# Mutating a minibinder against a histidine-containing phosphotransfer protein

The target is a histidine-containing phosphotransfer protein from Turnera subulata. Its binding site is mostly helical and mixes nonpolar, polar and charged side chains. The binder is a 63-residue miniprotein.

Target sequence: MVGINIRLQQTNFIKHLQDQGILDNNFNNFLSLRIENPGLVVEVIAGFIHNSDTTISELNDQLHADDLDFAKVGHYVHQLKGSSASIGGYRMVLEVLGLRDGCYEGDRNKCFEAFEKVKEEYQILKENLVIISEVQQLEQTLMANVAARRARA

Starting binder: RRRRKYRRLREQFRQNFRRYRDDDDDDDYDDDDFLRFFRDVYRRVARRDGEDVDDDDFRSLFR

Predicted complex (target, then binder):
């Protein structure tokens, strides 16, 4: 059956992301919650992308404002740290911490350089999380089909 | 209980977040950093499942 193959493919895909540092090793514990909470992973990924898109847009505006306010930048950096760490985006978290350091130092150039790296790592993480979400939705459909066939038997 | 799924999610997010603590001076802000994200996810899941979404229900996850 296709469902067993798709789980192996996703396991291998996630392991590759973990080997590259895009995801941390705790991501598997997060995935295990889907057993009792179908669709949870899809909603977590959707929430992460929405919050991160919004926060990065706000950071871009603050960092390019004529009167750069490091307190406002720091507020959004803490939000981004919270979401990226919660989902287990290891490389993204490291770049967000670099941006935080620039903000603490009041170093405008350091913040700009770190923010570019944050955007790069976020885009990589986002693209891979979309793939995971699509496979999760497929898995849910296949498991629902199997359950429906067994109920008729 | 129904709220067990949200408590497990909250604890998983908190555990993940704690892996990236780098300074002890940020302890008070660490809880705020993940709570905003967790609240948004809680609301998304509750709406998908047709559950009420209010502050009392959310606060009960921390007791």
């Amino acid at each position: 059956m296709v469902g067993i193959n798709i789980r192996l493919q996703q396991t291998n895909f996630i392991k590759h992301l973990q080997d590259q540092g895009i995801l941390d090793n705790n991501f598997n514990n997060f995935l295990s919650l889907r057993i009792e909470n179908p669709g949870l992973v899809v909603e977590v990924i959707a929430g992460f992308i929405h919050n991160s898109d919004t926060t990065i847009s706000e950071l871009n505006d603050q960092l390019h404002a004529d009167d750069l306010d490091f307190a406002k930048v720091g507020h959004y950096v803490h939000q981004l740290k919270g979401s990226s760490a919660s989902i287990g985006g290891y490389r993204m978290v490291l770049e967000v911490l670099g941006l935080r350091d620039g903000c603490y130092e009041g170093d405008r150039n350091k913040c700009f350089e770190a923010f570019e790296k944050v955007k790069e790592e976020y885009q990589i993480l986002k693209e891979n999380l979309v793939i995971i979400s699509e496979v999760q939705q497929l898995e849910q459909t296949l498991m629902a089909n199997v359950a429906a066939r067994r109920a008729r038997a | 209980r129904r709220r067990r799924k949200y408590r497990r999610l909250r604890e998983q997010f908190r555990q993940n977040f704690r892996r990236y603590r780098d300074d002890d001076d940020d302890d008070d802000y660490d809880d705020d950093d993940f709570l905003r994200f967790f609240r948004d996810v809680y609301r998304r899941v509750a709406r998908r499942d047709g559950e009420d979404v209010d502050d009392d229900d959310f606060r009960s996850l921390f007791r």

Every structure and binding effect described here comes from computation, and none has been measured. Each candidate carries mutations in the binder and is compared with the baseline, the best design so far.

## p.Leu9Gln + p.Phe37Thr

Does p.Leu9Gln + p.Phe37Thr make a better or a worse predicted binder? A worse one, with no reliable pose. In the baseline, Leu9 in the first helix rests against target Phe30, Leu33 and Leu40, while Phe37 in the second meets target Phe48, Ser83 and Ser86. Both replacements are more polar, and either could undermine that packing.

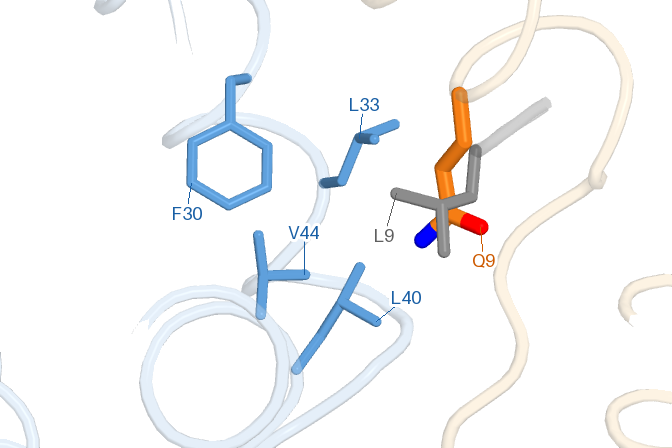
The p.Leu9Gln mutation is overlaid on the baseline pose, with the old side chain gray, the new one orange and target Phe30, Leu33, Leu40 and Val44 blue. Throughout, dashed lines are the polar contacts of just the one model drawn; the text counts only contacts that most of the models share.

## p.Arg8Tyr + p.Leu9Asn

Should p.Arg8Tyr + p.Leu9Asn count as a predicted downgrade? Yes, and its placement is uncertain. Tyrosine cannot reproduce Arg8's salt bridge to target Glu36, and asparagine puts an amide where Leu9 meets nonpolar side chains. Either may be responsible.

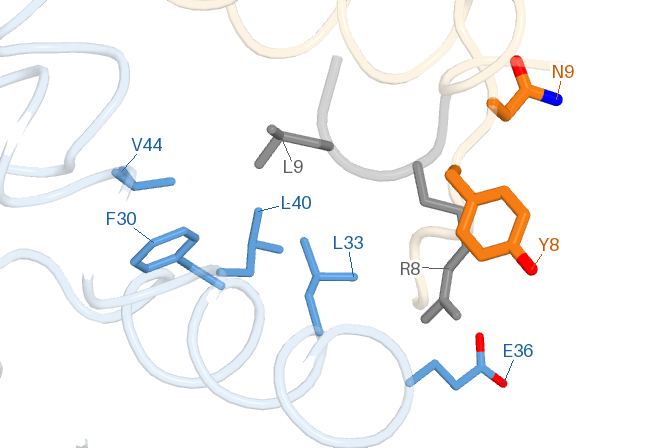
The p.Arg8Tyr + p.Leu9Asn pair is overlaid on the baseline pose near target Phe30, Leu33, Glu36 and Leu40.

## p.Phe13Gly + p.Tyr20His + p.Asp22Trp

Does this candidate gain or lose predicted affinity? It loses affinity, and no dependable pose emerges. Glycine removes the ring that touches target Phe30, Val44 and Ser86, and may loosen the first helix. Histidine alters Tyr20's place beside target Asp24, and tryptophan cannot keep Asp22's salt bridge to target Arg100.

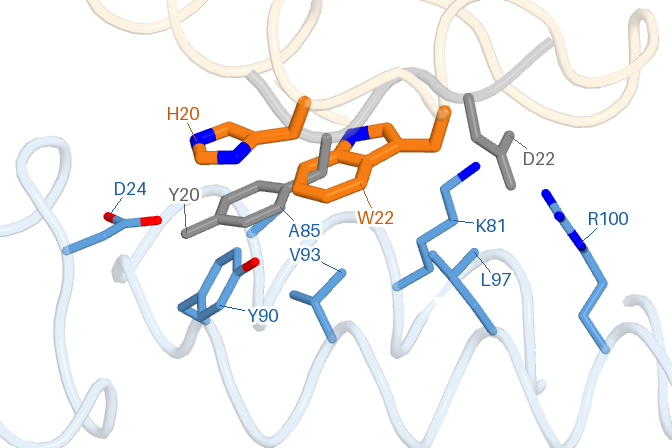
The p.Tyr20His and p.Asp22Trp mutations appear with target Asp24, Tyr90, Val93 and Arg100.

## p.Lys5Glu + p.Phe13Ile + p.Asp33Tyr

If the binder carried these three mutations, would its predicted binding strengthen? No, it would weaken, leaving the pose unresolved. Glutamate reverses position 5's charge near target Glu36, isoleucine replaces Phe13's flat ring with a branched chain, and tyrosine replaces an aspartate hydrogen-bonded to target His78. Their effects cannot be separated.

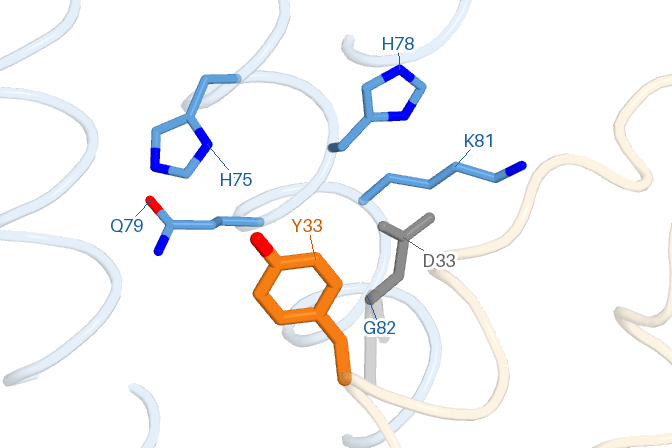
The p.Asp33Tyr mutation is shown with target His78, Gln79 and Lys81.

## p.Tyr20Arg

Is the binder predicted to be better or worse with p.Tyr20Arg? Worse, with no trustworthy pose. Tyr20 hydrogen-bonds to target Asp24 and lies against target Ala85, Tyr90 and Val93. Arginine could in principle pair with the aspartate, but its long, charged side chain probably suits the nonpolar neighbors poorly.

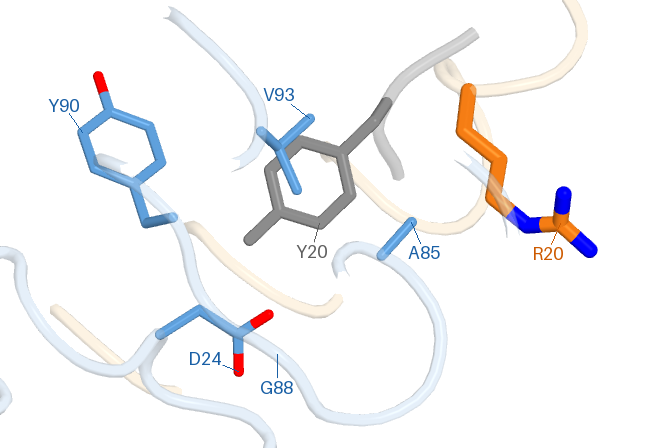
The p.Tyr20Arg mutation is overlaid on the baseline pose beside target Asp24, Ala85, Tyr90 and Val93.

## p.Phe13Ala + p.Arg36Gln

Is p.Phe13Ala + p.Arg36Gln a step down in the predictions? Yes, and its position on the target is unclear. Alanine likely leaves a gap where Phe13 meets target Phe30 and Val44, though shortening Arg36, which leans on target Gln79, may also contribute.

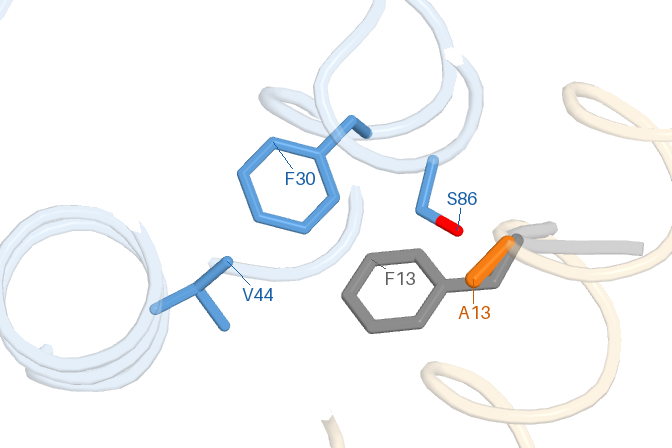
The p.Phe13Ala mutation is shown with target Phe30, Val44 and Ser86.

## p.Arg8Phe + p.Leu9Ala

Does predicted affinity rise or fall with p.Arg8Phe + p.Leu9Ala? It falls, and the model finds no convincing pose. Position 8 gives up the charge that pairs with target Glu36. Position 9 stays nonpolar, but alanine is probably too short to fill leucine's space.

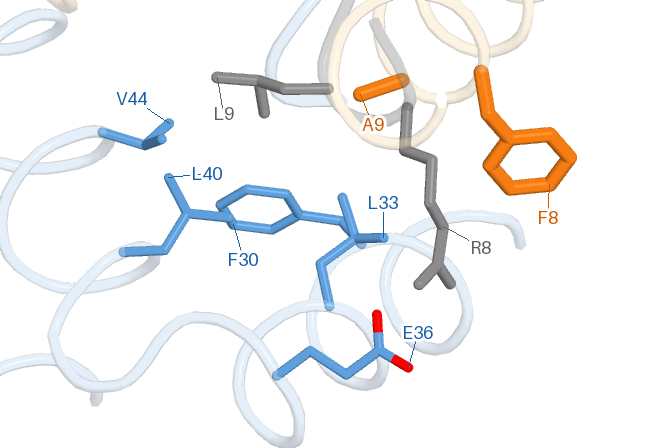
The p.Arg8Phe + p.Leu9Ala pair is overlaid on the baseline pose near target Phe30, Leu33, Glu36 and Leu40.

## p.Phe13Tyr

Would p.Phe13Tyr tighten the modelled binding? No, it would weaken it, and the pose becomes doubtful. The only addition is a hydroxyl group, which suggests that the space by target Phe30, Val44 and Ser86 lacks either room or a hydrogen-bonding partner for it.

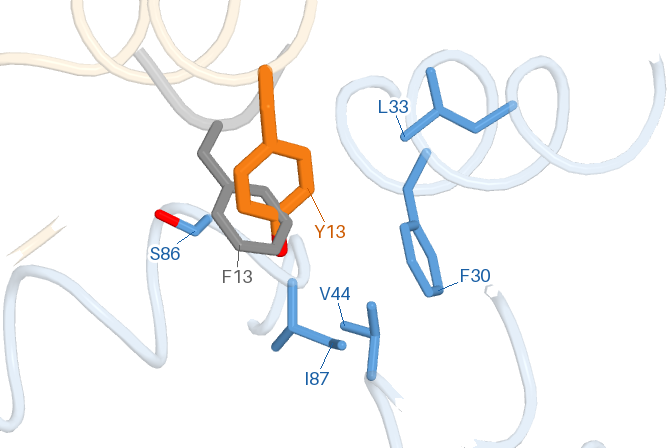
The p.Phe13Tyr mutation appears among target Phe30, Val44, Ser86 and Ile87.

## p.Phe13Arg + p.Phe37Met + p.Arg48Gln

Do these three mutations yield a better or a worse predicted binder? A worse one, without a settled pose. Arginine brings charge into Phe13's largely nonpolar surroundings, and methionine replaces the ring against target Phe48. Glutamine shortens Arg48, which hydrogen-bonds to the target backbone at Pro38 and Gly39. Any of these could matter.

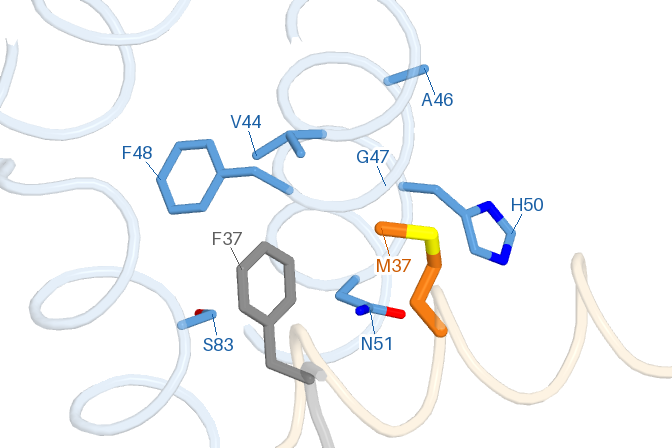
The p.Phe37Met mutation is overlaid on the baseline pose near target Val44, Gly47, Phe48 and Ser83.

## p.Lys5Leu

Should p.Lys5Leu count as a predicted downgrade? No, it is an upgrade and becomes the baseline. Lys5 touches only target Asn37, whereas leucine also reaches target Leu33 and Glu36, plausibly covering more nonpolar surface. Elsewhere, binder Arg48 gains a salt bridge to target Glu43, while binder Gln12 slips away from target Phe30.

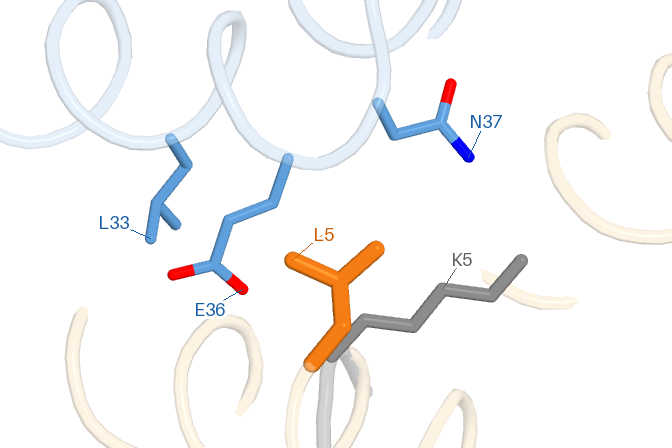
The p.Lys5Leu mutation is shown with target Leu33, Glu36 and Asn37.

## p.Phe17Ala + p.Asp22Glu + p.Val41Ile

Does this candidate gain or lose computed affinity? It loses affinity. Glu22 preserves the salt bridge to target Arg100, and Ile41 keeps target Val44 while adding Gly47. However, Phe17's packing on target Gly82 gives way to an alanine that only grazes target Ala85, and binder Phe13 loses target Phe30. Those losses may outweigh the gain.

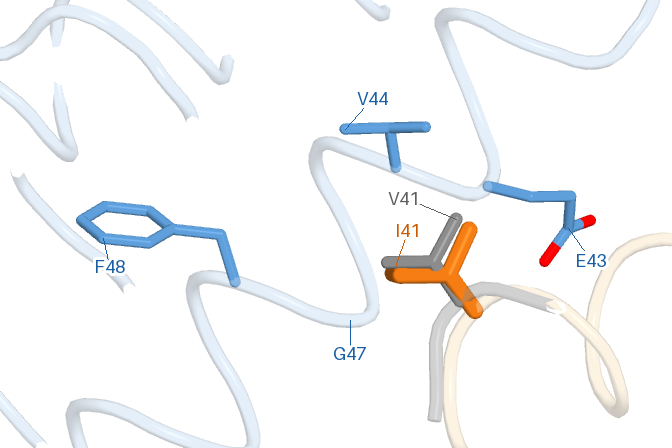
The p.Val41Ile mutation appears with target Glu43, Val44, Gly47 and Phe48.

## p.Arg8Lys

If the binder carried p.Arg8Lys, would its predicted binding get stronger? No, it would stay about the same, so the baseline keeps Arg8. Lysine retains both the packing on target Leu33 and the salt bridge to Glu36, suggesting that either long, positive side chain serves.

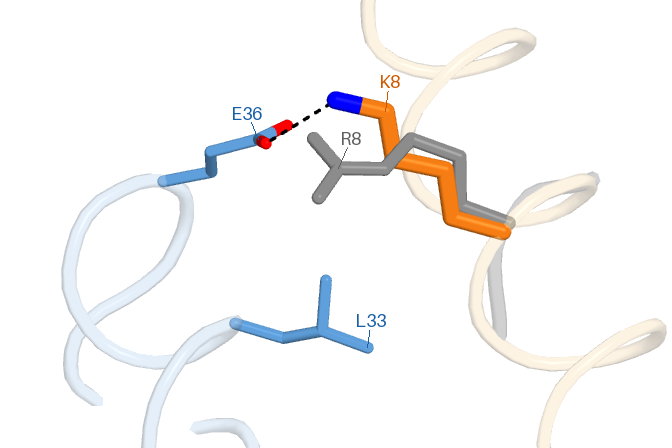
The p.Arg8Lys mutation is shown beside target Leu33 and Glu36.

## p.Val45His

Does p.Val45His make a better or a worse predicted binder? A far worse one, with no reliable pose. Val45, in the second helix, sits against target Leu40 and Glu43. Histidine's larger, polar ring probably fits badly in a space occupied by a compact nonpolar group.

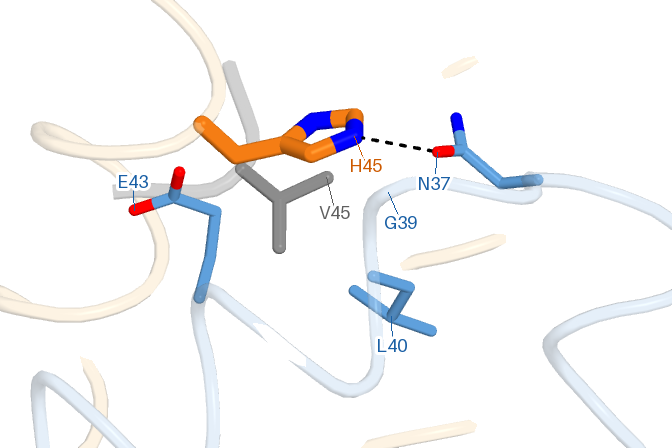
The p.Val45His mutation appears with target Asn37, Gly39, Leu40 and Glu43.

## p.Leu5Tyr + p.Arg36His + p.Arg48Lys

Is this combination a downgrade in the predictions? Yes, a large one, and its pose is uncertain. Tyrosine adds bulk and a hydroxyl by target Leu33, and histidine may not reach Arg36's hydrogen-bond partner, target Gln79. Lysine keeps Arg48's charge but may not bridge both target Glu43 and Gln140. No single cause is isolated.

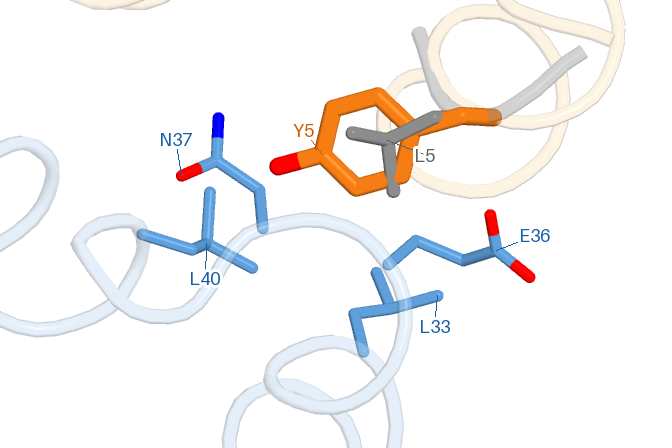
The p.Leu5Tyr mutation is shown with target Leu33, Glu36, Asn37 and Leu40.

## p.Tyr20His + p.Asp40Gly

Does predicted affinity rise or fall with p.Tyr20His + p.Asp40Gly? It falls sharply, and no dependable pose remains. Histidine offers a more polar ring to target Ala85, Tyr90 and Val93. Asp40 only brushes target Gly47, but glycine could destabilize the second helix, so either mutation may contribute.

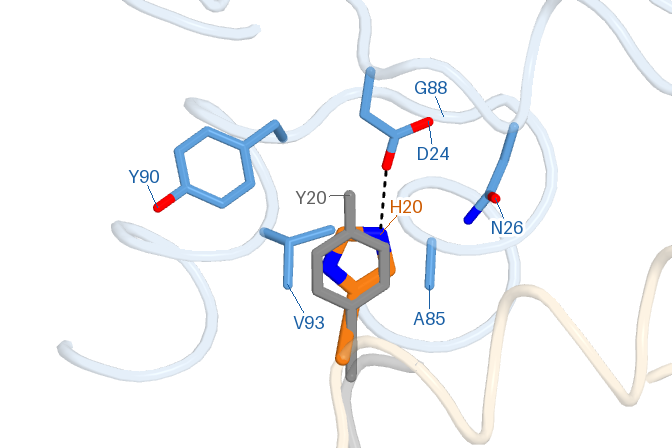
The p.Tyr20His mutation appears with target Asp24, Ala85, Tyr90 and Val93.

## p.Gln12Val + p.Asp49Asn

Would p.Gln12Val + p.Asp49Asn strengthen the modelled binding? Yes, and both mutations enter the baseline. Where Gln12 touches only target Asn29, valine adds the nonpolar Phe30 and Leu33. Asn49 keeps aspartate's hydrogen bond to target Asn37. Binder Asn16 gains hydrogen bonds to target Asn26 and Asn29, although Leu5 and Phe13 shed some packing. Valine is a plausible contributor, but it is not tested alone.

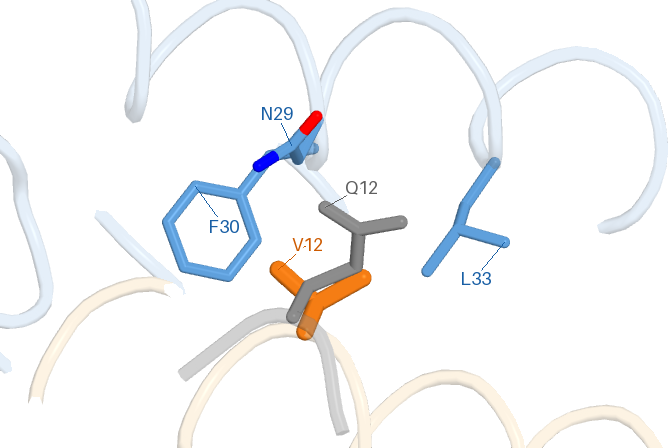
The p.Gln12Val mutation is shown with target Asn29, Phe30 and Leu33.

## p.Leu5Phe + p.Asp24Ile + p.Tyr29Trp

Is the binder predicted to be better or worse with these three mutations? Better, and all three carry forward. Leu5 now touches only target Asn37, whereas phenylalanine also spans Leu33, Glu36 and Leu40. Binder Asp24 hardly reaches target Tyr104, but isoleucine settles against target Leu97. In the loop, Tyr29 has no lasting contact, while tryptophan covers target Lys81, Ala85 and Leu97.

Binder Asp26 and Asp28 also take over from Asp22 in pairing with target Arg100. Broader nonpolar coverage probably helps, though the credit cannot be divided.

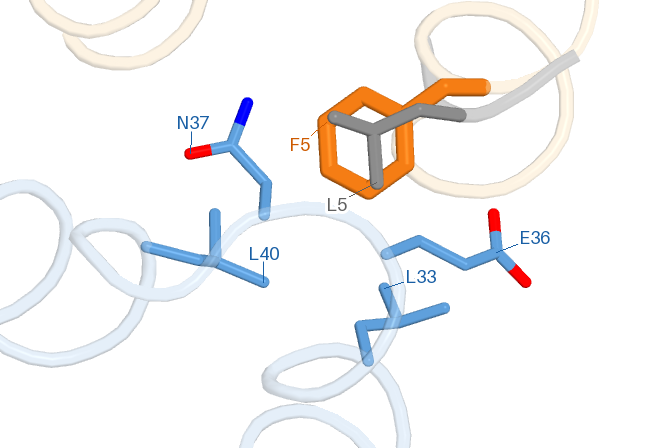
The p.Leu5Phe mutation appears with target Leu33, Glu36, Asn37 and Leu40.

## p.Phe17Tyr + p.Tyr20Ala + p.Ser60Ala

Should this candidate count as a predicted downgrade? No, it is essentially a lateral move, and the baseline stands. Tyr17 adds target Lys81 and Ala85 to the existing Gly82 contact. Ala20 keeps only target Ala85, giving up Asp24, Tyr90 and Val93, and position 60 has no steady contact either way. Gains at 17 may offset losses at 20, so Tyr20 appears replaceable in this setting.

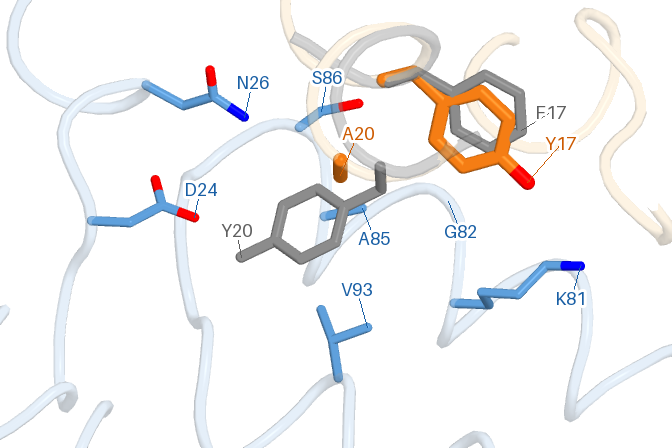
The p.Phe17Tyr and p.Tyr20Ala mutations are shown with target Asp24, Lys81, Gly82, Ala85 and Val93.

## What the predictions favor

The best design carries p.Lys5Phe + p.Gln12Val + p.Asp24Ile + p.Tyr29Trp + p.Asp49Asn. It is predicted to bind far better than the start, and its interface is modelled with confidence.

Final binder: RRRRFYRRLREVFRQNFRRYRDDIDDDDWDDDDFLRFFRDVYRRVARRNGEDVDDDDFRSLFR

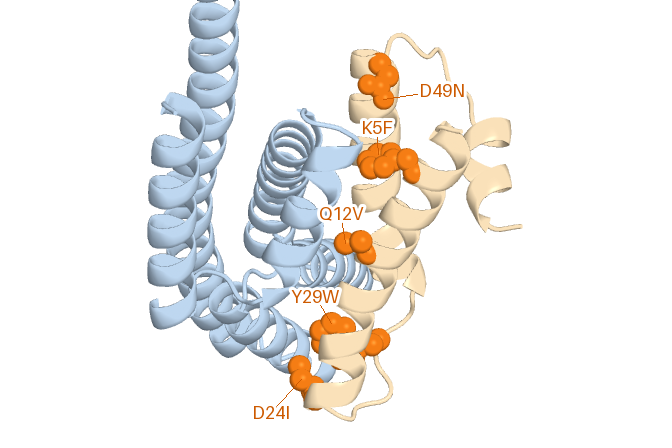
The final complex shows the target in pale blue and the binder in pale orange, with side chains that differ from the start as orange spheres.

The predictions favor nonpolar binder residues over the target's Phe30, Leu33 and Leu40 patch: phenylalanine or leucine at 5, leucine at 9, valine at 12 and phenylalanine at 13. In the second helix, they favor keeping Phe37 against target Phe48 and a compact valine at 45. Binder Ile24 and Trp29 extend the coverage to target Leu97, while an aromatic ring at 17 covers target Gly82.

Around this packing, the models favor a positive residue at binder position 8 for target Glu36, Arg48 for target Glu43, and loop aspartates for target Arg100. Binder Asn16 supplies hydrogen bonds to target Asn26, Asn29 and Ser86.

The clearest things to avoid, each predicted to weaken binding on its own, are tyrosine at 13, arginine at 20 and histidine at 45. Small or polar replacements at 9, 13 and 37 also look unfavorable, although that evidence comes from candidates with several mutations.